A nanobody against a uracil-DNA glycosylase family protein

The starting design is a nanobody that lies across the strands of its target, a uracil-DNA glycosylase family protein, and reaches toward the neighbouring helices with CDR3.

Target: MDFYYPNLNNDMWRIVGLLFFGDKDHFLNDTRKAFCREQIIDFLNEKGIALFDTASSIRRLQDNASDKFLEVVQPTDIAALLRQLPECRAIVTTGQKATDTLRAQLEVEEPKVGDYAEFVFEGRAMRLYRMPSSSRAYPLALDKKAAAYRIMYQDLQMVI

Starting nanobody: EVQLVESGGGLVQPGGSLRLSCAASDYTFKDLSMGWYRQAPGKGREFVAAILTRGRTHYADSVKGRFTISRDNSKNTVYLQMNSLRAEDTAVYYCAATKFSINSNDYWGQGTQVTVSS

This is the structural model for those sequences.
């Protein structure tokens, strides 16, 4: 797996599958031993989701006006990423570690879990959404995680 | 579609004051992040101030303590109170709005001229 959240122990694509397609297993391949990368890429491009990872490696999937994925071969420089994505208006972090990493680089208040904080990046009005960790080790049921994510996607007018 | 119309520009002496207004046509004005930007001749557009949907304000360092942004959601209007004006504040001032969604775009007014001169 060479894309965001490829581990079957991570609920990210199950949350997205449930919220956008009514099926938590929507993105699993035929063997159910891996997520379908091509299907995930198609979904993210269609929705124009601006996601980035604080891990040392992120892969850019496609470059277009609404494509927000980047391949990063070193620790993530958030300011540099945002300058490369001039149309990005929202950042989503999943879990405390990602939120702490982002706030070490950006002047933004810490949101409550399930909520957002507003900030300005070089004249651009932005939101930082803090979501529950998508890890299955996080002590929150899939349905409860999905409920928090639904509120965010509704705020951004991505789901009904 | 958001349409923005600025007013209140003009000629003012150094040390004087002006109040800019920006009227918005969008029924969801309260859901817009509003801002002011300015462009002097031969220079790029620069950020001046913003007031976000939850009321947080942000200012460029060059205007902190002199300019105040505010909004009146009942009138779909954002204001920029400019005090202690200086010659370097001379510029065309633009109102801008951001509607947060998957298709988020900045919307811009046509601008209003502010001239600070003796």

Numbering is sequential along each chain. The binder's CDR2 follows the target strand from D115 to V120, while framework residues Y37 and F47 meet the target's loop at G123. In CDR3, F100 rests on target R89 and A125 to R127, and I102 reaches target K47, L156 and M158. All structures and outcomes here are computed predictions, untested by experiment. Each variant is compared with the working design, the best so far, and swaps are always in the binder.

The first variant is S33F/L52F. In CDR1, S33 only grazes target E118 and A125, while L52 in CDR2 lies on target E118, F119 and V120. The pair is predicted to be beneficial and becomes the working design. F52 keeps the leucine's partners, and F33 covers target V120 and A125. The rings probably bury more of this largely nonpolar patch, though their contributions cannot be separated.

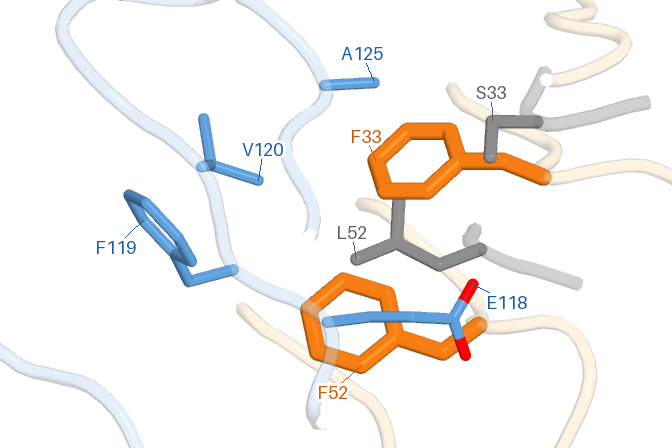
L52F and S33F beside target E118, F119, V120 and A125, with old side chains gray, new ones orange and target residues blue. In every panel, a dashed line is a polar contact in that particular model; a bond that most other predictions lack is treated as absent in the text.

F33L/F52Y/R56S alters both new rings and removes the salt bridge from R56, in CDR2, to target E109. This variant is predicted to bind far worse. It has no reliable placement on the target, so contacts cannot show which swap is responsible.

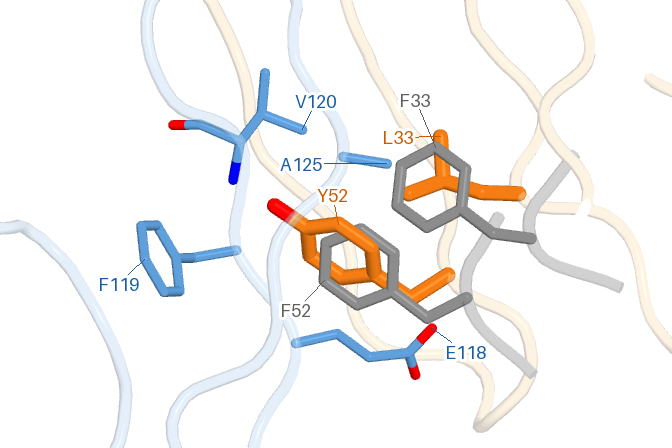
F52Y and F33L with target E118, F119, V120 and A125.

In T53A/H58Y/D106N, T53 hydrogen-bonds to target E118, H58 touches target V120, and D106 in CDR3 forms a salt bridge with target R89. The combination is predicted to be deleterious. Y58 gains hydrogen bonds to the target backbone at E107 and E118, but A53 and N106 scarcely reach their partners. The lost polar pairings may outweigh what the tyrosine adds.

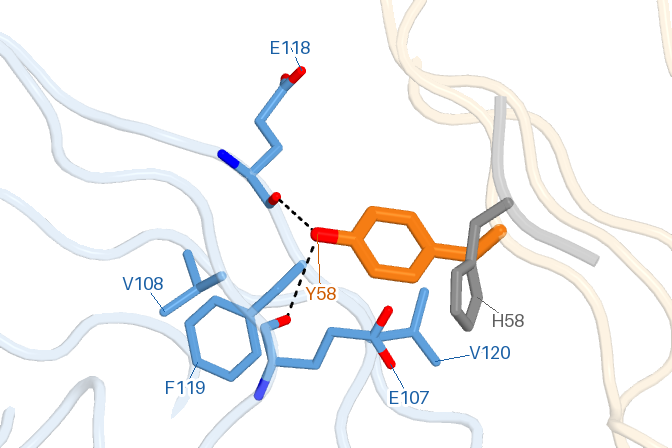
H58Y near target E107, E118, F119 and V120.

F33L/R56I/F100P replaces the ring over target V120 and A125, the arginine paired with target E109, and the ring against target R89 and A125 to R127. The result is a much poorer predicted binder, with no dependable pose. Proline could both vacate the ring's site and bend CDR3, but it is only one possible cause.

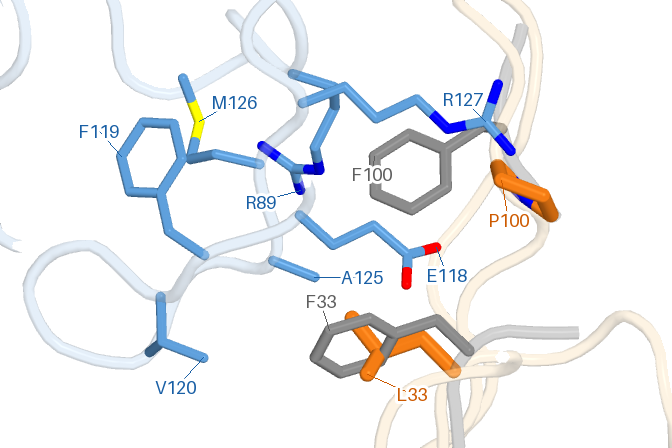
F100P and F33L with target R89, V120, A125, M126 and R127.

S101G/I102R/S104G lies wholly within CDR3. S101 touches target Q157, S104 touches target R89, and I102 sits on target M158 while making a backbone hydrogen bond with L156. These swaps are predicted to be advantageous and are carried forward. R102 keeps that bond, adds one to the backbone of target E46, and lies along target K47 and Q157, despite the lysine's like charge. The backbone of binder N103 also bonds to target Q157. The glycines make little contact but may help the loop settle.

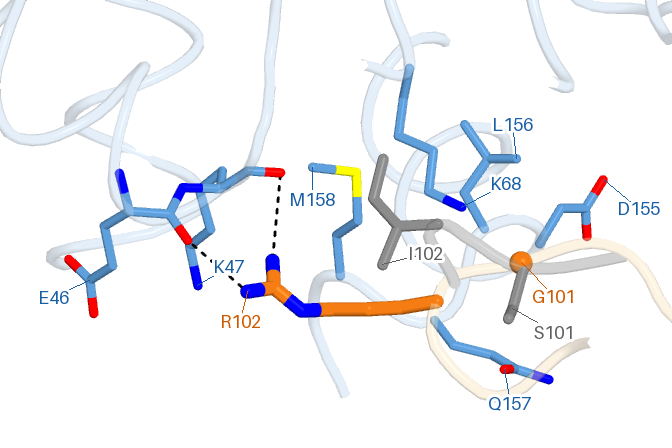
I102R and S101G among target E46, K47, L156, Q157 and M158.

F33L/F52G/R102Y shrinks the rings over target E118 to V120 and A125, and exchanges the arginine that reaches target E46. It is predicted to be neutral, and the working design stays. L33 still covers target E118 and A125, G52 makes almost no contact, and Y102 retains the backbone bond to target L156. The contacts do not explain why losing so much packing costs so little.

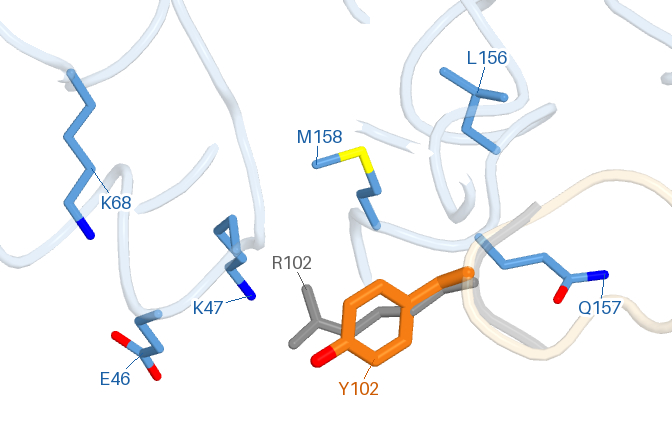
R102Y with target E46, K47, L156 and Q157.

R56W/G101S puts tryptophan in place of the arginine paired with target E109, and restores serine where glycine skims target D155 to Q157. Binding is predicted to be much weaker. S101 touches target Q157 again, while W56 hardly meets E109. The missing salt bridge, the added bulk or a less flexible CDR3 could each contribute.

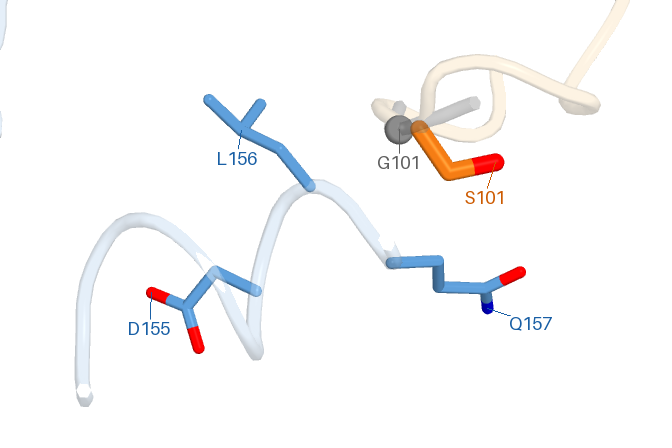
G101S beside target D155, L156 and Q157.

R56S/K99N also removes the arginine facing target E109, along with a CDR3 lysine that has no lasting target contact. The variant is predicted to bind worse. Neither new residue holds on to the target, and binder N103 loses its bond to target Q157. Nothing appears to compensate for the lost salt bridge.

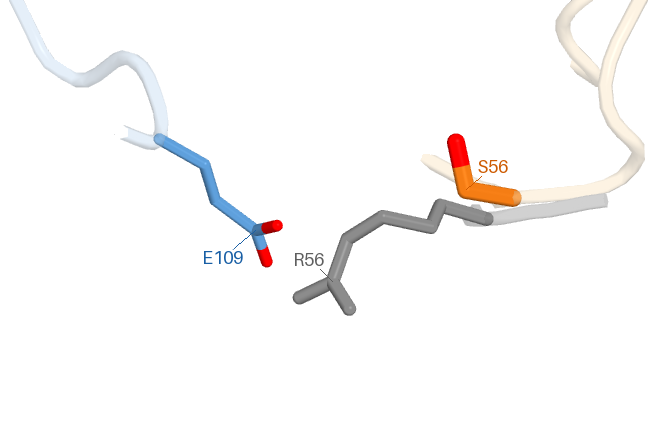
R56S and target E109.

D31K/R56S/K99N repeats those swaps and reverses the charge of D31, a CDR1 residue without a steady partner. This too is predicted to be deleterious. K31 finds no partner either. The backbone of binder F100 now bonds to target Q157, but R102 and N103 lose their contacts with it, so the loop seems to trade interactions without gain.

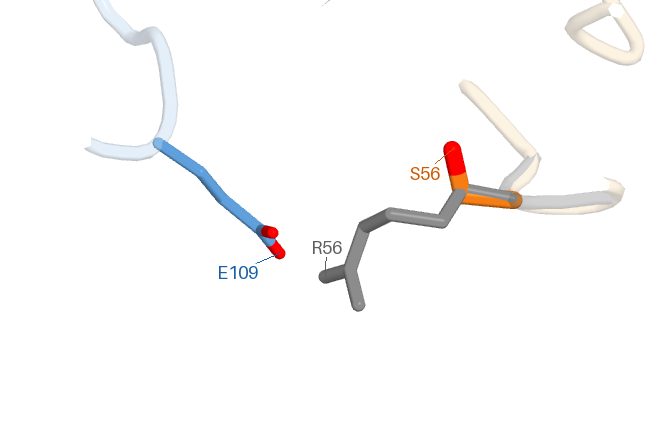
The R56S swap of this variant, with target E109.

R54W/R56K/F100W changes both CDR2 arginines and the CDR3 ring on target R89 and A125 to R127. R56 pairs with target E109, while R54 forms a salt bridge with target D115 and a hydrogen bond to the backbone of Y116. The design is predicted to bind more weakly. K56 preserves its salt bridge and W100 keeps most of the ring's partners, but W54 makes only glancing contact. The loss of arginine's charge and hydrogen bonding at 54 is a plausible cause.

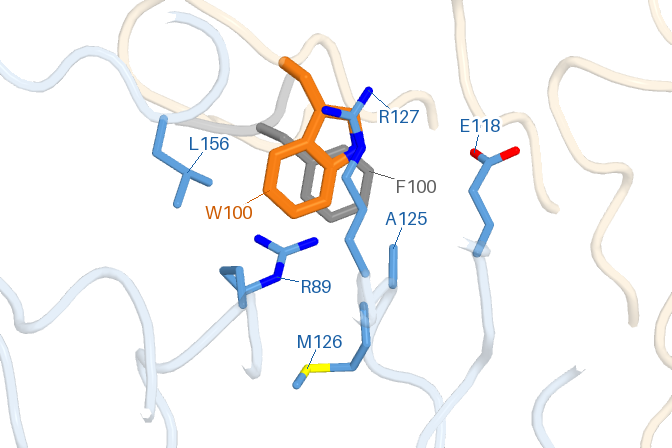
F100W with target R89, A125, M126 and R127.

In R54W/D106Y, aromatic residues replace the charged partners of target D115 and R89. The pair is predicted to be severely damaging, and no convincing pose emerges. Removing salt bridges from CDR2 and CDR3 together may leave too little to orient the binder.

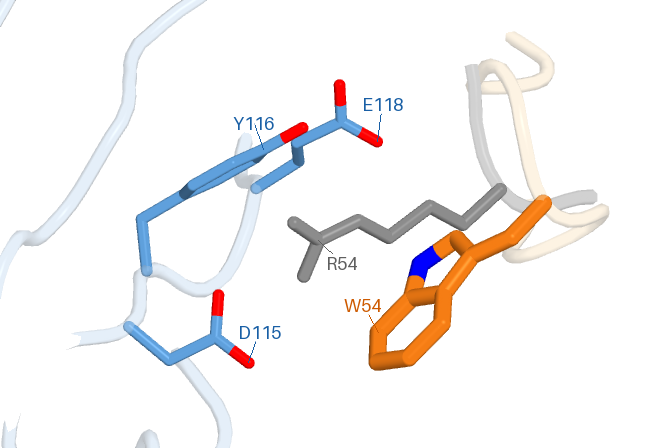
R54W beside target D115, Y116 and E118.

F52L/T98I returns leucine to the site over target E118 to V120 and replaces T98, a CDR3 residue touching target A125. It is predicted to bind far worse. I98 stays on A125, whereas L52 keeps only E118. Thinner packing may matter, but glycine at 52 was tolerated in another combination, so the contacts do not account for a drop this large.

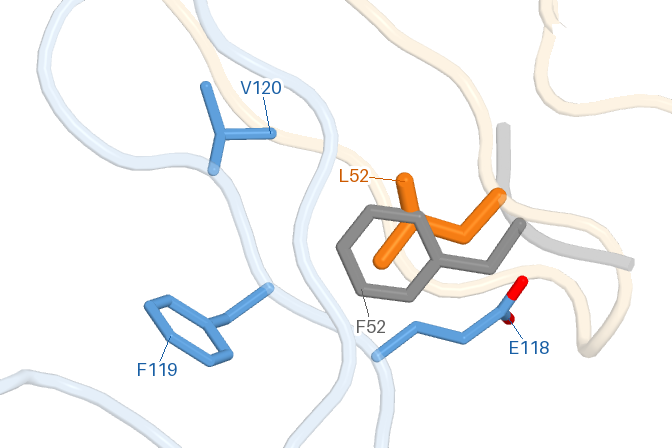
F52L over target E118, F119 and V120.

F33W/F100L/D106N enlarges the ring on target E118, V120 and A125, trims the one on target R89 and A125 to R127, and neutralises the partner of R89. The prediction is for much weaker binding. W33 moves onto the surface F100 had covered, L100 keeps only target R89 and R127, and the salt bridge disappears. Binder T53 also loses its backbone bond to target E118, suggesting that the rearrangement disturbs CDR2.

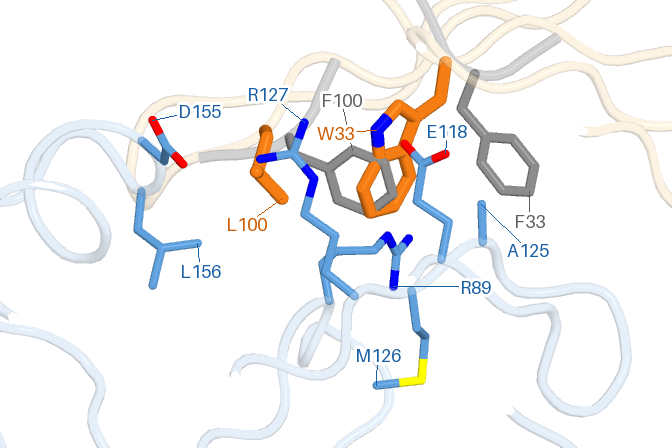
F100L and F33W with target R89, E118, A125, M126 and R127.

T98D/N103K/D106T moves an acidic group within CDR3. Beforehand, T98 touches target A125, the N103 backbone bonds to target Q157, and D106 pairs with target R89. The set is predicted to be strongly deleterious. D98 takes over the salt bridge, while K103 and T106 make no lasting contact. A bridge to R89 is evidently not enough, perhaps because this one puts a charge beside the nonpolar A125.

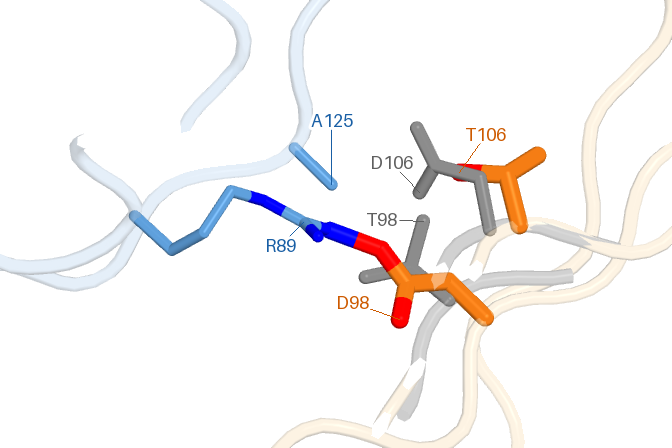
T98D and D106T near target R89 and A125.

F52L/R54F changes the CDR2 ring on target E118 to V120 and the arginine that holds target D115 and Y116. This is a far poorer predicted binder, and its placement is uncertain. Phenylalanine cannot supply arginine's polar bonds, though the swap at 52 may share the blame.

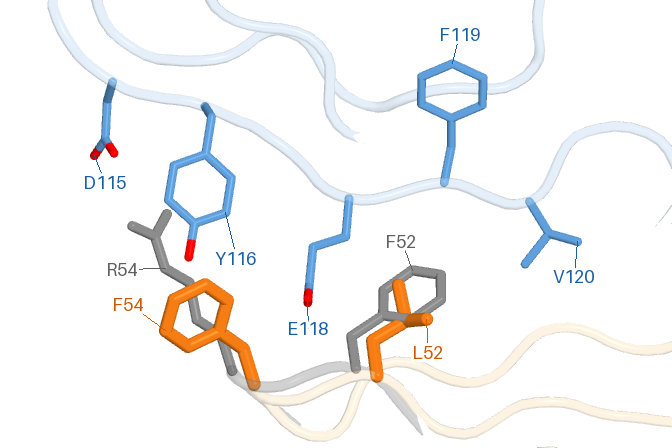
F52L and R54F along target D115, Y116, E118, F119 and V120.

F33M/R54Y/D106R replaces the ring on target E118, V120 and A125, together with the partners of target D115 and R89. It is predicted to be highly damaging. M33 keeps only A125, while Y54 and R106 bond to the target backbone at E118 and G123, respectively. These hydrogen bonds seem a poor exchange for the salt bridges, and target R89 may repel the new arginine.

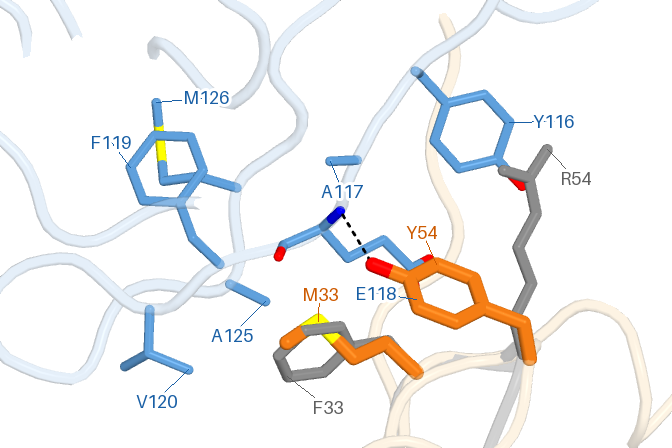
F33M and R54Y with target Y116, E118, V120 and A125.

F52K/R102L/D106Q alters the residues that cover target E118 to V120, reach target E46 and pair with target R89. Predicted binding is much worse, with no trustworthy pose. A charge over the nonpolar V120 and the absence of a counter-charge for R89 are both possible reasons.

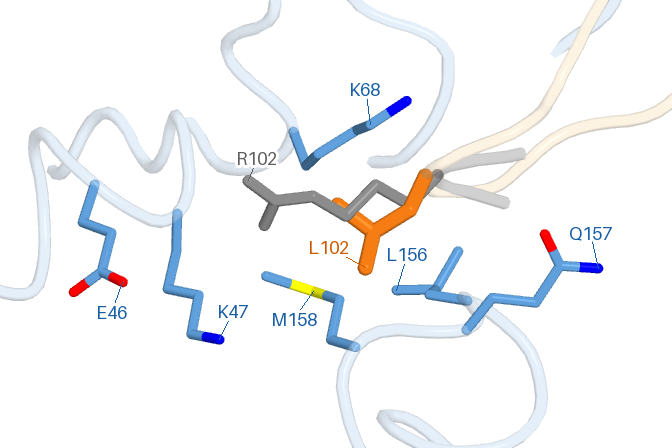
R102L near target E46, K47, L156 and Q157, with the variant laid onto the working design's pose.

R56S/T98I/K99N combines swaps seen earlier, at the arginine paired with target E109, the threonine on target A125 and the lysine without a steady partner. The variant is predicted to bind more tightly and becomes the working design. S56 makes no lasting contact and N99 very little, while I98 rests on target A125 and binder R102 gains target M158. Because R56S/K99N alone fared worse, T98I makes the difference in this setting. Isoleucine probably suits the nonpolar alanine better than threonine does, although it brought no evident benefit alongside F52L.

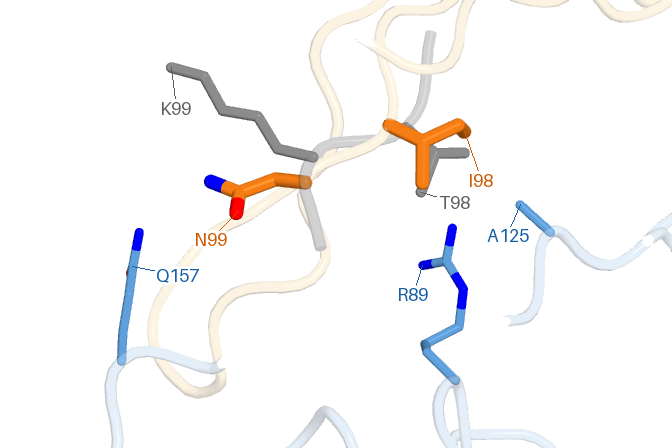
T98I and K99N with target R89, A125 and Q157.

This design is the best overall and carries S33F/L52F/R56S/T98I/K99N/S101G/I102R/S104G. It is predicted to bind far better than the start, with moderate confidence in the modelled interface.

Final nanobody: EVQLVESGGGLVQPGGSLRLSCAASDYTFKDLFMGWYRQAPGKGREFVAAIFTRGSTHYADSVKGRFTISRDNSKNTVYLQMNSLRAEDTAVYYCAAINFGRNGNDYWGQGTQVTVSS

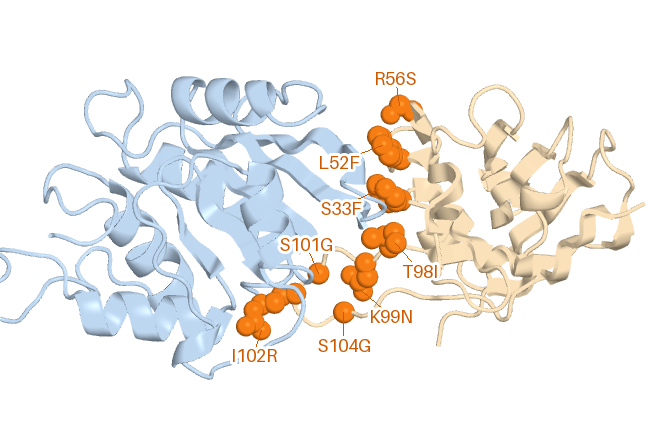
The final complex, with the target pale blue, the binder pale orange and side chains that differ from the start as orange spheres.

The predictions favor nonpolar cover for the target's strands around F119, V120 and A125, supplied by binder F33, F52, I98 and F100 and supported by framework Y37 and F47 at target G123. Around that patch they favor specific polar partners: binder R54 for target D115 and Y116, T53 for target E118, and D106 for target R89. Every variant that replaces R54, F100 or D106 fares worse, though always with other swaps present. Toward the helices, they favor a glycine-rich CDR3 that keeps its backbone bond to target L156, with arginine at 102 or, in one neutral combination, tyrosine.

The salt bridge to target E109 can be given up when I98 accompanies the change. The predictions argue against aromatic residues at binder 54, a neutral or positive residue at 106, and charges placed on the nonpolar patch. They also caution against judging a swap alone, since the same one can appear in both better and poorer predicted binders.